Biochemist: The target is an initiation factor subunit 2 family protein from Strongyloidea, possibly just one domain of it: MVYALETRPYNQGVRLTATELRHSNVPFKIITDSMAAWTMKTHEVDAVLVGADQVTLNGDTANKIGTYMLAVLANYHSIPFYPVVPITSINLSRQTGDDIPIEERPAKEMLCVNGKCFGKDGIFVGSEDTPVWNPAFDVTPAELITKIITDRGNFTPAELKENIH

The starting design is an 81-residue minibinder: SEEREARRAKLRRLKRRLDDLIRSGDEDPEEDLRPLAIEIIAMLMDPDIDDEEREEFRELLSEVLRLMSDDRVIIVHPYHR

A model of the two together, with the target as the first chain:
Amino acid sequence: MVYALETRPYNQGVRLTATELRHSNVPFKIITDSMAAWTMKTHEVDAVLVGADQVTLNGDTANKIGTYMLAVLANYHSIPFYPVVPITSINLSRQTGDDIPIEERPAKEMLCVNGKCFGKDGIFVGSEDTPVWNPAFDVTPAELITKIITDRGNFTPAELKENIH
Amino acid sequence: SEEREARRAKLRRLKRRLDDLIRSGDEDPEEDLRPLAIEIIAMLMDPDIDDEEREEFRELLSEVLRLMSDDRVIIVHPYHR
């Protein structure tokens, strides 16, 4: 059984991941991002798999916001945590994730709900001028990563230097 | 591409691992099937695989999941896009 995060605020989990799993006849459920810890406590979770938009040489992993939260939760529950990345996306020019620039996205992305029921402009779920902080990414430190899954093998962060070139 | 060739090689290795597990006649193969399912799901998360590759990994995953119990969970979280 696959449990996919909703992936707020852009909802990639509902938009893309659910469609993919349904077409593959994979048994799945969507959970909100805040349900992740309760799922880990109440179910037998074998692994947490996350995408990786950038992996640094020491293994620090930048990915969609919520990835760092999942890593912390998985570590607390002793669940293996695996970033998934093509080997060519590992950034050999960065030693750590400390300097990865984090994009902030517009407030409307968080505050406005879109869908067939809401028309093309969507509906604000609060004051349109509500101040927000909307980082699109976070960075997971290598120490929370079990292995990085790649198209050419699965490596611990320590093994990464020796196995990519 | 080089990336596509690597993914195809991995698909062939995963297929061989499944065939070997089936032929072994293991009474309860779930411990050996679990890592296989994890790797296949990881490949399906890649936004850059094409539709043909995606279908091949889907078919393999379907076969693996039929051999496993439904009570085990894998949590997934996508790439940014």

What does the site look like?

Structural biologist: The binder threads a strand between two stretches of the target, pairing backbones with Met1 to Leu5 on one side and Glu44 to Gly51 on the other. Its first helix lies by target Asp151 and Arg152, its second covers Leu49 and Val84, and its third meets Ser24. All structures and binding effects here are computed, not measured, and may be mistaken.

Biochemist: Before I order a candidate with binder leucine 65 to methionine, arginine 72 to histidine and arginine 81 to histidine, does it hurt binding?

Structural biologist: No, the prediction is essentially neutral, so the start remains the baseline. His72 gives up salt bridges to target Glu44 and Asp46 but keeps the packing and hydrogen-bonds to Asp46. The other two positions only graze the target, before and after.

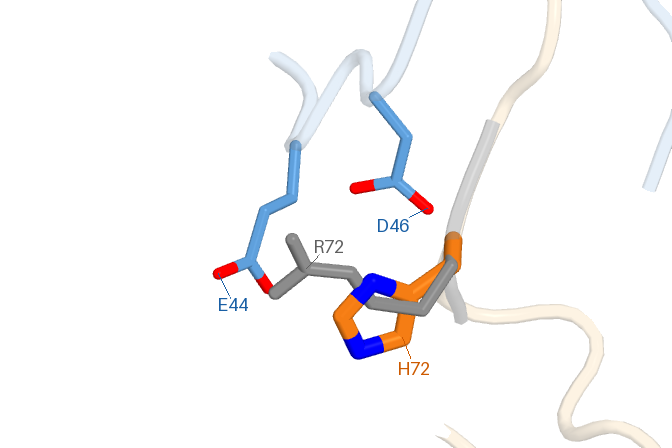
Arginine 72 to histidine near target Glu44 and Asp46, with the old side chain gray, the new one orange and target residues blue. These views use one predicted model apiece and draw its polar contacts as dashes; the discussion ignores those that don't recur across predictions.

Biochemist: How would you characterise the impact of lysine 10 to serine with histidine 77 to asparagine?

Structural biologist: The modelled complex is destabilised. Ser10 loses lysine's hydrogen bond to the target Thr150 backbone. Asn77, just past the binder's strand, bonds to target Thr7 but packs less widely, and its neighbours lose hydrogen bonds. Either swap could be responsible.

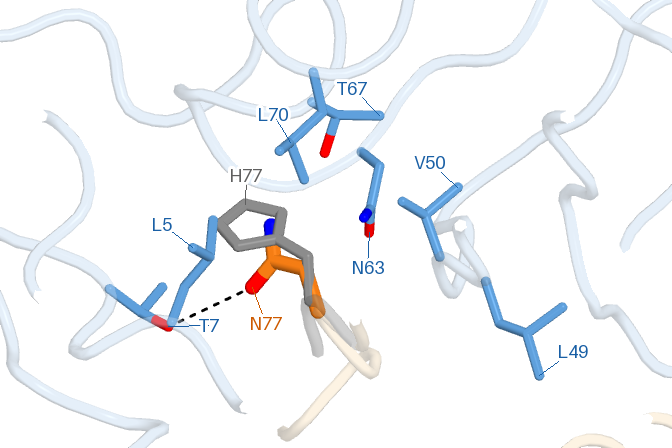
Histidine 77 to asparagine among target Leu5, Thr7, Val50 and Leu70.

Biochemist: So if I pair histidine 77 to asparagine with glutamate 2 to proline, does binding go down?

Structural biologist: Yes, it is predicted to drop. Pro2 forfeits the first helix's salt bridge to target Arg152, while Asn77 again exchanges some packing for polar contacts. Both asparagine candidates also lose a first-helix contact, so I can't blame asparagine alone.

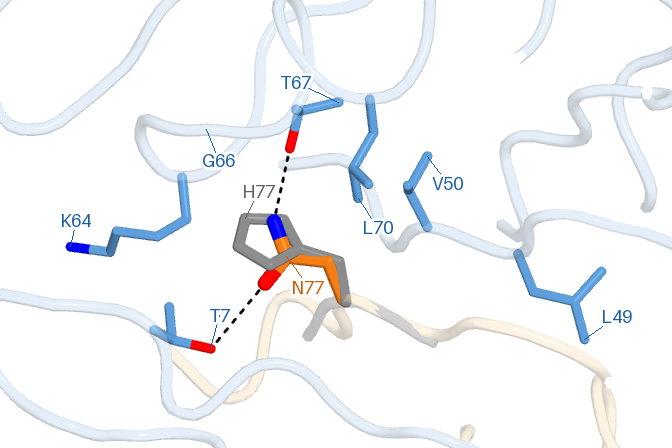
Histidine 77 to asparagine near target Thr7, Thr67 and Leu70.

Biochemist: Would leucine 61 to isoleucine with isoleucine 75 to lysine hurt?

Structural biologist: Yes, predicted binding suffers badly, and no reliable bound arrangement emerges. Leu61 rested on target Val26, and Ile75, mid-strand, sat against target Thr39, Met40, Val45 and Val48. Putting a charge into that largely greasy patch is the likelier culprit, though the swaps aren't separated.

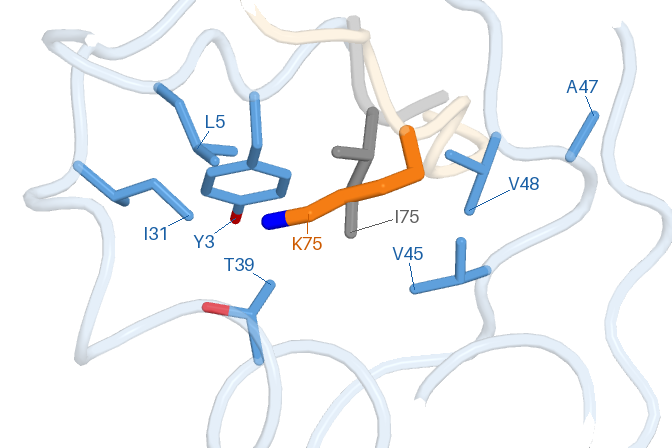
Isoleucine 75 to lysine near target Thr39, Val45 and Val48.

Biochemist: What do proline 78 to tryptophan and arginine 81 to isoleucine do to the bound state?

Structural biologist: It is about unaltered in the model. Trp78 leaves proline's contacts with target Thr7, Gln12 and Asn63 to lie against Thr17, and Ile81 gains a backbone hydrogen bond to target Gln12. The tail seems able to rearrange without net benefit.

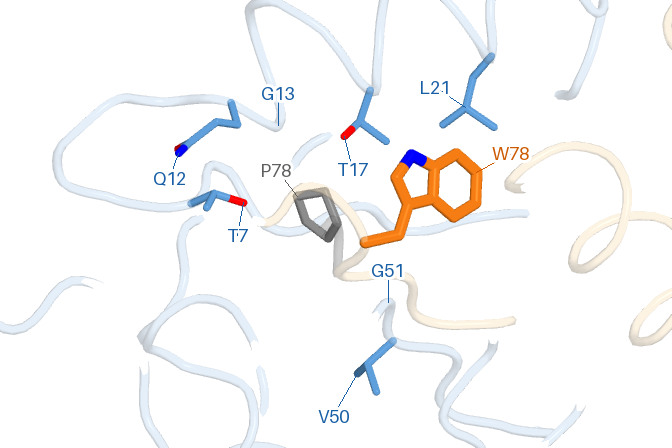
Proline 78 to tryptophan near target Thr7, Gln12 and Thr17.

Biochemist: If I introduce alanine 42 to lysine and arginine 72 to glutamine, does binding fall?

Structural biologist: Yes, the predicted fall is steep, and the binder can't be placed with confidence. Ala42, in the second helix, fitted against target Val84 and Ile149, where a long charged chain probably lacks room. Glutamine can't form Arg72's salt bridges, but the His72 candidate managed without them, so I suspect the lysine.

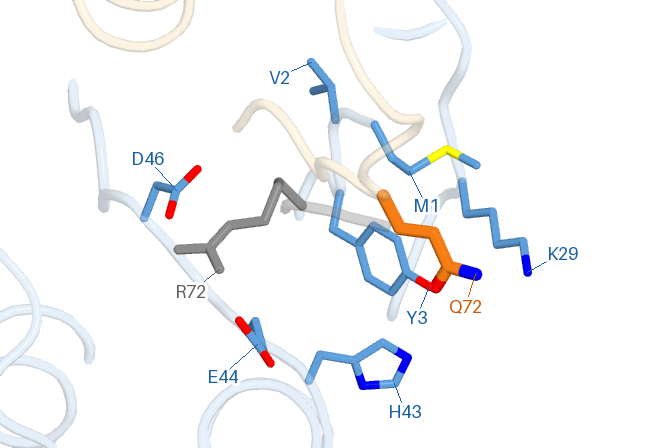
Arginine 72 to glutamine, laid onto the earlier design's pose, near target Glu44 and Asp46.

Biochemist: Before arginine 34 to valine and aspartate 46 to histidine go on the order sheet, do they hurt?

Structural biologist: No, they are predicted to help greatly, and this becomes the baseline. Val34 still touches target Asp46, without the salt bridge. The binder's own Asp46 only brushed target Pro86, whereas His46 packs against target Val85 and Asp151. Binder Glu3 and Arg7 also gain contact with Asp151. Removing a negative charge near that aspartate may be the benefit, but the swaps share the credit.

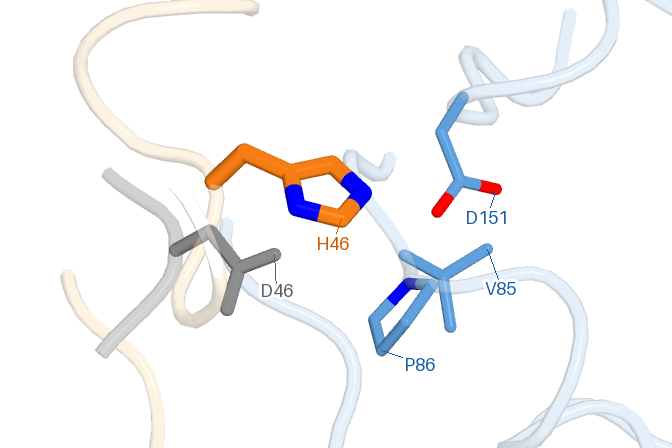
Aspartate 46 to histidine near target Val85, Pro86 and Asp151.

Biochemist: How does the complex respond to isoleucine 38 to proline, arginine 58 to glutamine and valine 76 to glutamate?

Structural biologist: It is predicted to be less stable. Pro38 loses target Tyr82 and may distort the second helix, while Gln58 stays by target Ser24. Glu76 abandons valine's backbone pairing with target Tyr3 and Leu5 for Leu49 and Gly51, suggesting the strand has slipped.

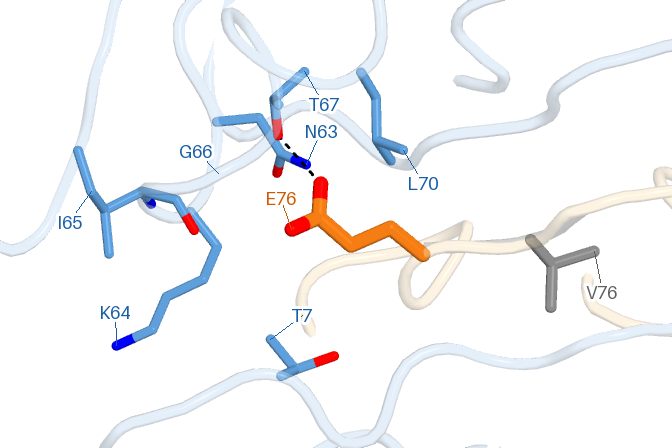
Valine 76 to glutamate near target Thr67 and Leu70.

Biochemist: Does binding go down with glutamate 2 to aspartate and arginine 81 to glutamine?

Structural biologist: No, it holds steady in the prediction. The shorter acid keeps the salt bridge to target Arg152. Gln81 touches target Gln12, where arginine had no lasting contact, to little apparent effect.

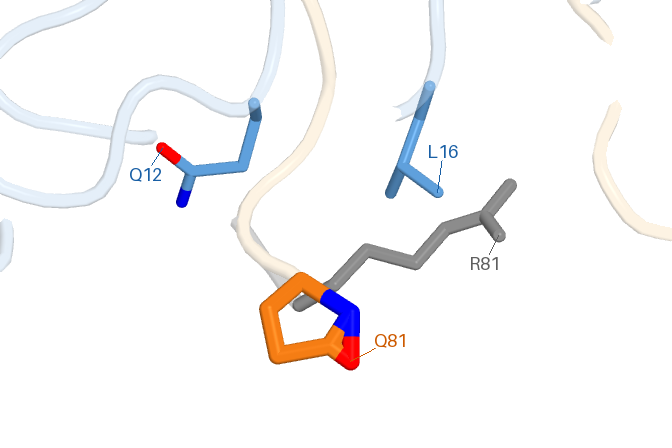
Arginine 81 to glutamine near target Gln12 and Leu16.

Biochemist: Is there any harm in ordering glutamate 3 to arginine with tyrosine 79 to phenylalanine?

Structural biologist: No, the computed effect is roughly neutral, so neither is kept. Position 3 switches its salt bridge from target Arg152 to Asp151, so either charge finds a partner. Phe79 loses the hydrogen bond to the target Val84 backbone but packs against that residue and Val50.

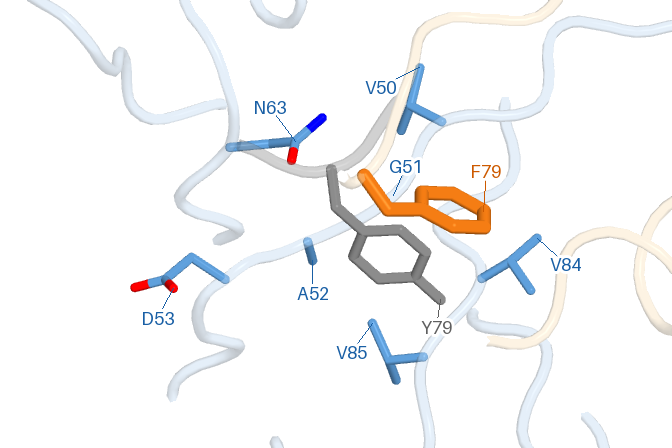
Tyrosine 79 to phenylalanine near target Val50, Gly51 and Val84.

Biochemist: What is the impact of glutamate 39 to arginine with valine 73 to leucine?

Structural biologist: The bound state is destabilised in the model. Arg39 loses the second helix's hydrogen bond to target Asn154. Leu73, on the strand, adds packing against target Met1 and Val2 but drops a backbone bond to Glu44. Either lost bond could matter.

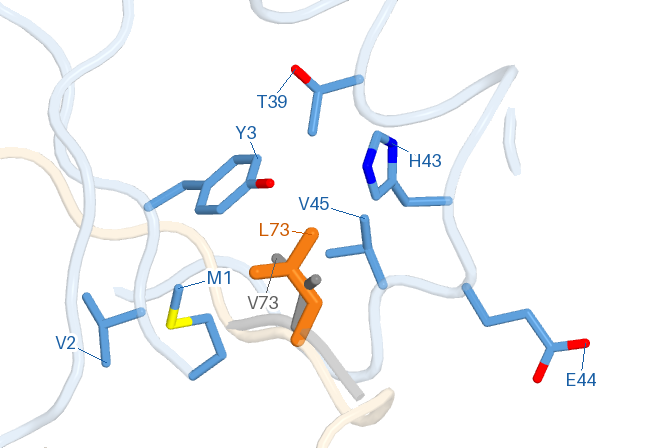
Valine 73 to leucine near target Met1, Val2, Tyr3 and Glu44.

Biochemist: And if I introduce valine 76 to isoleucine and histidine 77 to glycine, does binding drop?

Structural biologist: No, predicted binding goes up, and both swaps enter the baseline. Ile76 keeps valine's contacts. Gly77 sheds all of histidine's packing, retaining only a backbone bond to target Leu49. But binder Pro78 now pairs with target Gly51, and Tyr79 reaches target Thr17. Glycine may let the tail settle differently, though its effect isn't isolated.

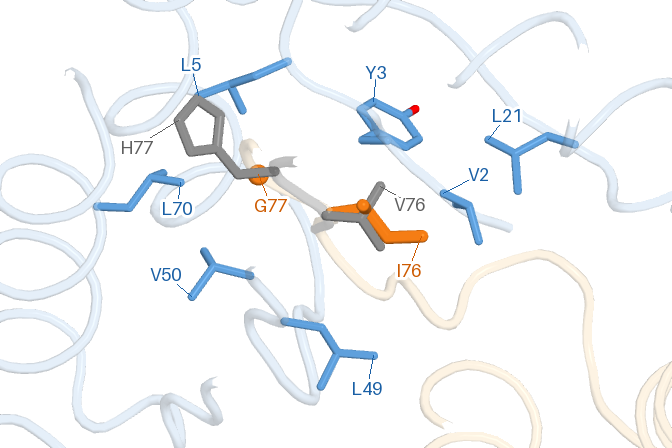
Histidine 77 to glycine and valine 76 to isoleucine near target Val2, Leu5, Leu49 and Leu70.

Biochemist: Would a candidate with glutamate 3 to alanine and isoleucine 76 to arginine bind less well?

Structural biologist: Yes, binding is expected to suffer. Ala3 loses the salt bridge to target Arg152 and its packing on Ile87. Arg76 gains a salt bridge to target Glu20 but leaves Val2, and binder Tyr79 and His80 lose packing. The new charge pair apparently doesn't repay those losses.

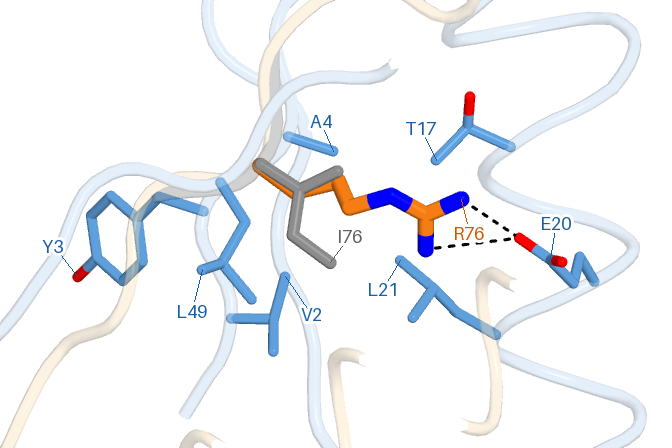
Isoleucine 76 to arginine near target Val2, Thr17 and Glu20.

Biochemist: How would you characterise leucine 65 to methionine, valine 73 to arginine and arginine 81 to histidine together?

Structural biologist: They destabilise the modelled complex. Met65 remains marginal, and Arg73 keeps the strand pairing while adding a hydrogen bond to target Tyr3. In the tail, His81 loses arginine's backbone bond to target Gln12, and binder His80 loses its bond to target Glu20. A looser tail is a possible cause.

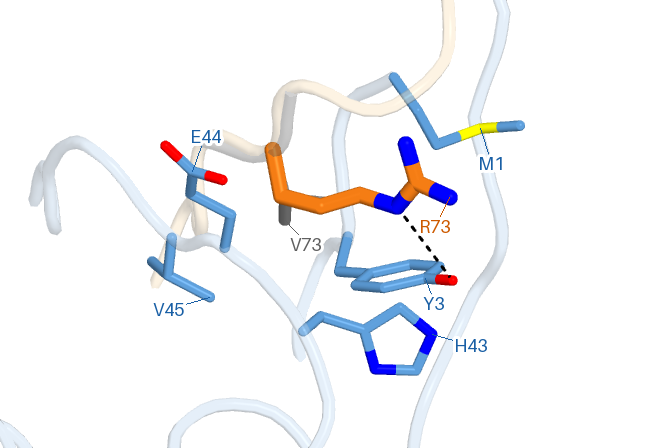
Valine 73 to arginine near target Met1, Tyr3 and Glu44.

Biochemist: Does binding decrease with arginine 58 to threonine and isoleucine 76 to phenylalanine?

Structural biologist: Yes, the prediction has it falling. Thr58 moves a hydrogen bond from the target His23 backbone to that of Ser24. Phe76 keeps the strand pairing and adds target Thr17 and Leu49. The contacts don't explain the decline.

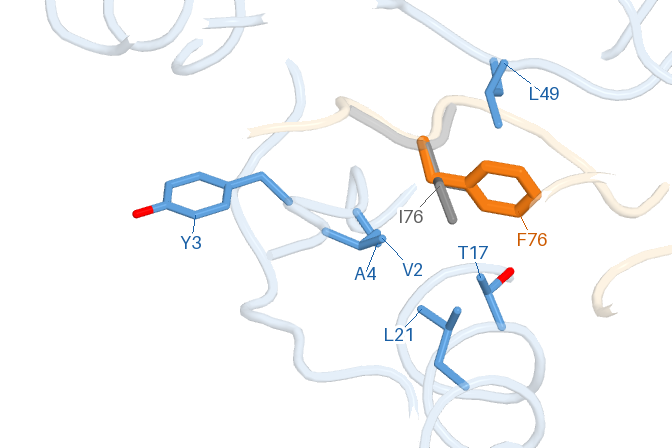
Isoleucine 76 to phenylalanine near target Val2, Thr17 and Leu49.

Biochemist: Before I order arginine 7 to methionine with glutamate 39 to glutamine, do they hurt?

Structural biologist: Yes, predicted binding weakens. Gln39 still bonds to target Asn154, but Met7 can't form arginine's salt bridge to target Asp151, and binder Glu3 loses its bridge to target Arg152. The first helix's charge pairing is the plausible loss.

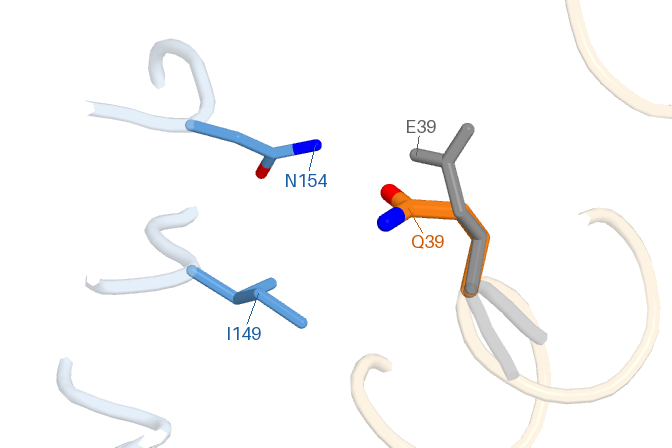
Glutamate 39 to glutamine near target Ile149 and Asn154.

Biochemist: What happens to the bound state with lysine 10 to histidine and glutamate 39 to asparagine?

Structural biologist: It is computed to be less stable. Asn39 preserves the bond to target Asn154, but His10 loses lysine's bonds to target Thr150 and Asn154. As with serine, it probably lacks the reach, though losing the charge at 39 could contribute.

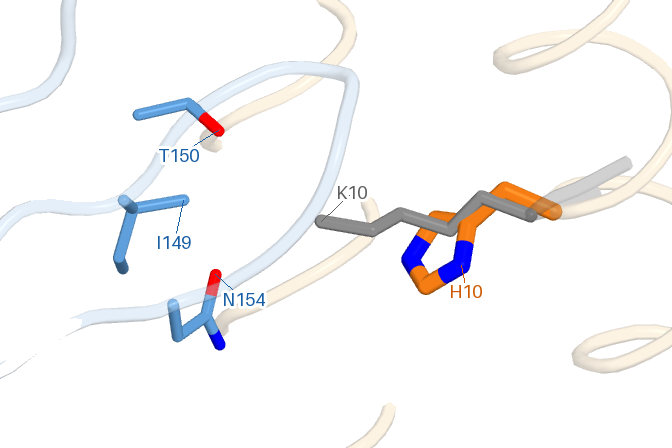
Lysine 10 to histidine near target Thr150 and Asn154.

Biochemist: So if I introduce methionine 45 to isoleucine, valine 73 to arginine and arginine 81 to histidine, does binding go down?

Structural biologist: No, it is predicted to rise, giving a new baseline. Ile45 keeps target Leu49 and Val84 while releasing Val50. Arg73 again bonds to target Tyr3, and His81 now bonds to target Asp53. Those two swaps fared worse alongside Met65, which points to Ile45, perhaps seating the second helix better, but it is never tried alone.

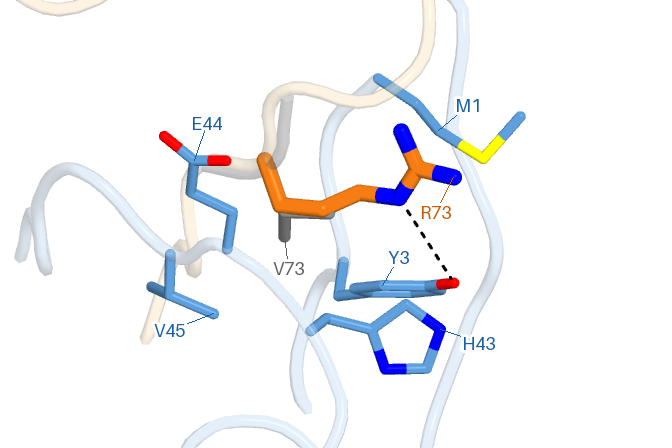
Valine 73 to arginine near target Tyr3, His43 and Val45.

Biochemist: Which design comes out best overall?

Structural biologist: That one, with a confidently modelled interface and predicted binding far better than the start. It carries Val34, Ile45, His46, Arg73, Ile76, Gly77 and His81: SEEREARRAKLRRLKRRLDDLIRSGDEDPEEDLVPLAIEIIAMLIHPDIDDEEREEFRELLSEVLRLMSDDRRIIIGPYHH

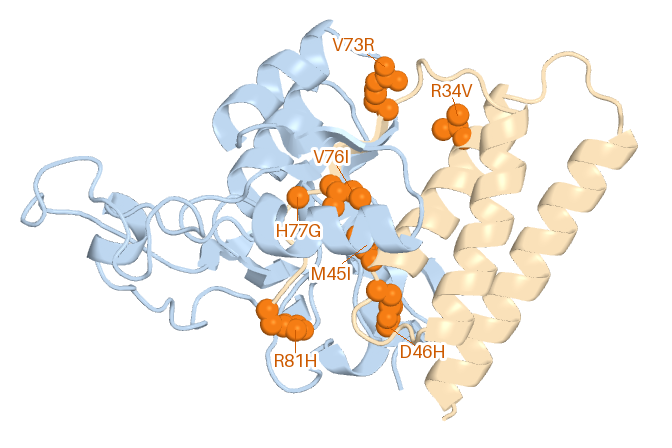
The whole final complex, with the target pale blue, the binder pale orange and side chains that differ from the start as orange spheres.

Biochemist: What does this target want from a binder, then?

Structural biologist: The predictions favor a strand paired on both edges, with hydrophobic Ile75 against target Val45 and Val48, a branched aliphatic residue at 76, and glycine following it. On the second helix, they favor small Ala42 between hydrophobic Ile38 and Ile45, Glu39 toward target Asn154, and histidine just beyond at 46, in combination with Val34. The first helix does best with an acid at 2 for target Arg152, a charged residue at 3, Arg7 for target Asp151, and Lys10 reaching target Thr150. Positions 78, 79 and 81 look more forgiving.

They disfavor candidates with lysine at 42 or 75, proline at 38, charge or an aromatic ring at 76, or broken first-helix salt bridges. Since the swaps come in groups, each single-position preference remains an inference.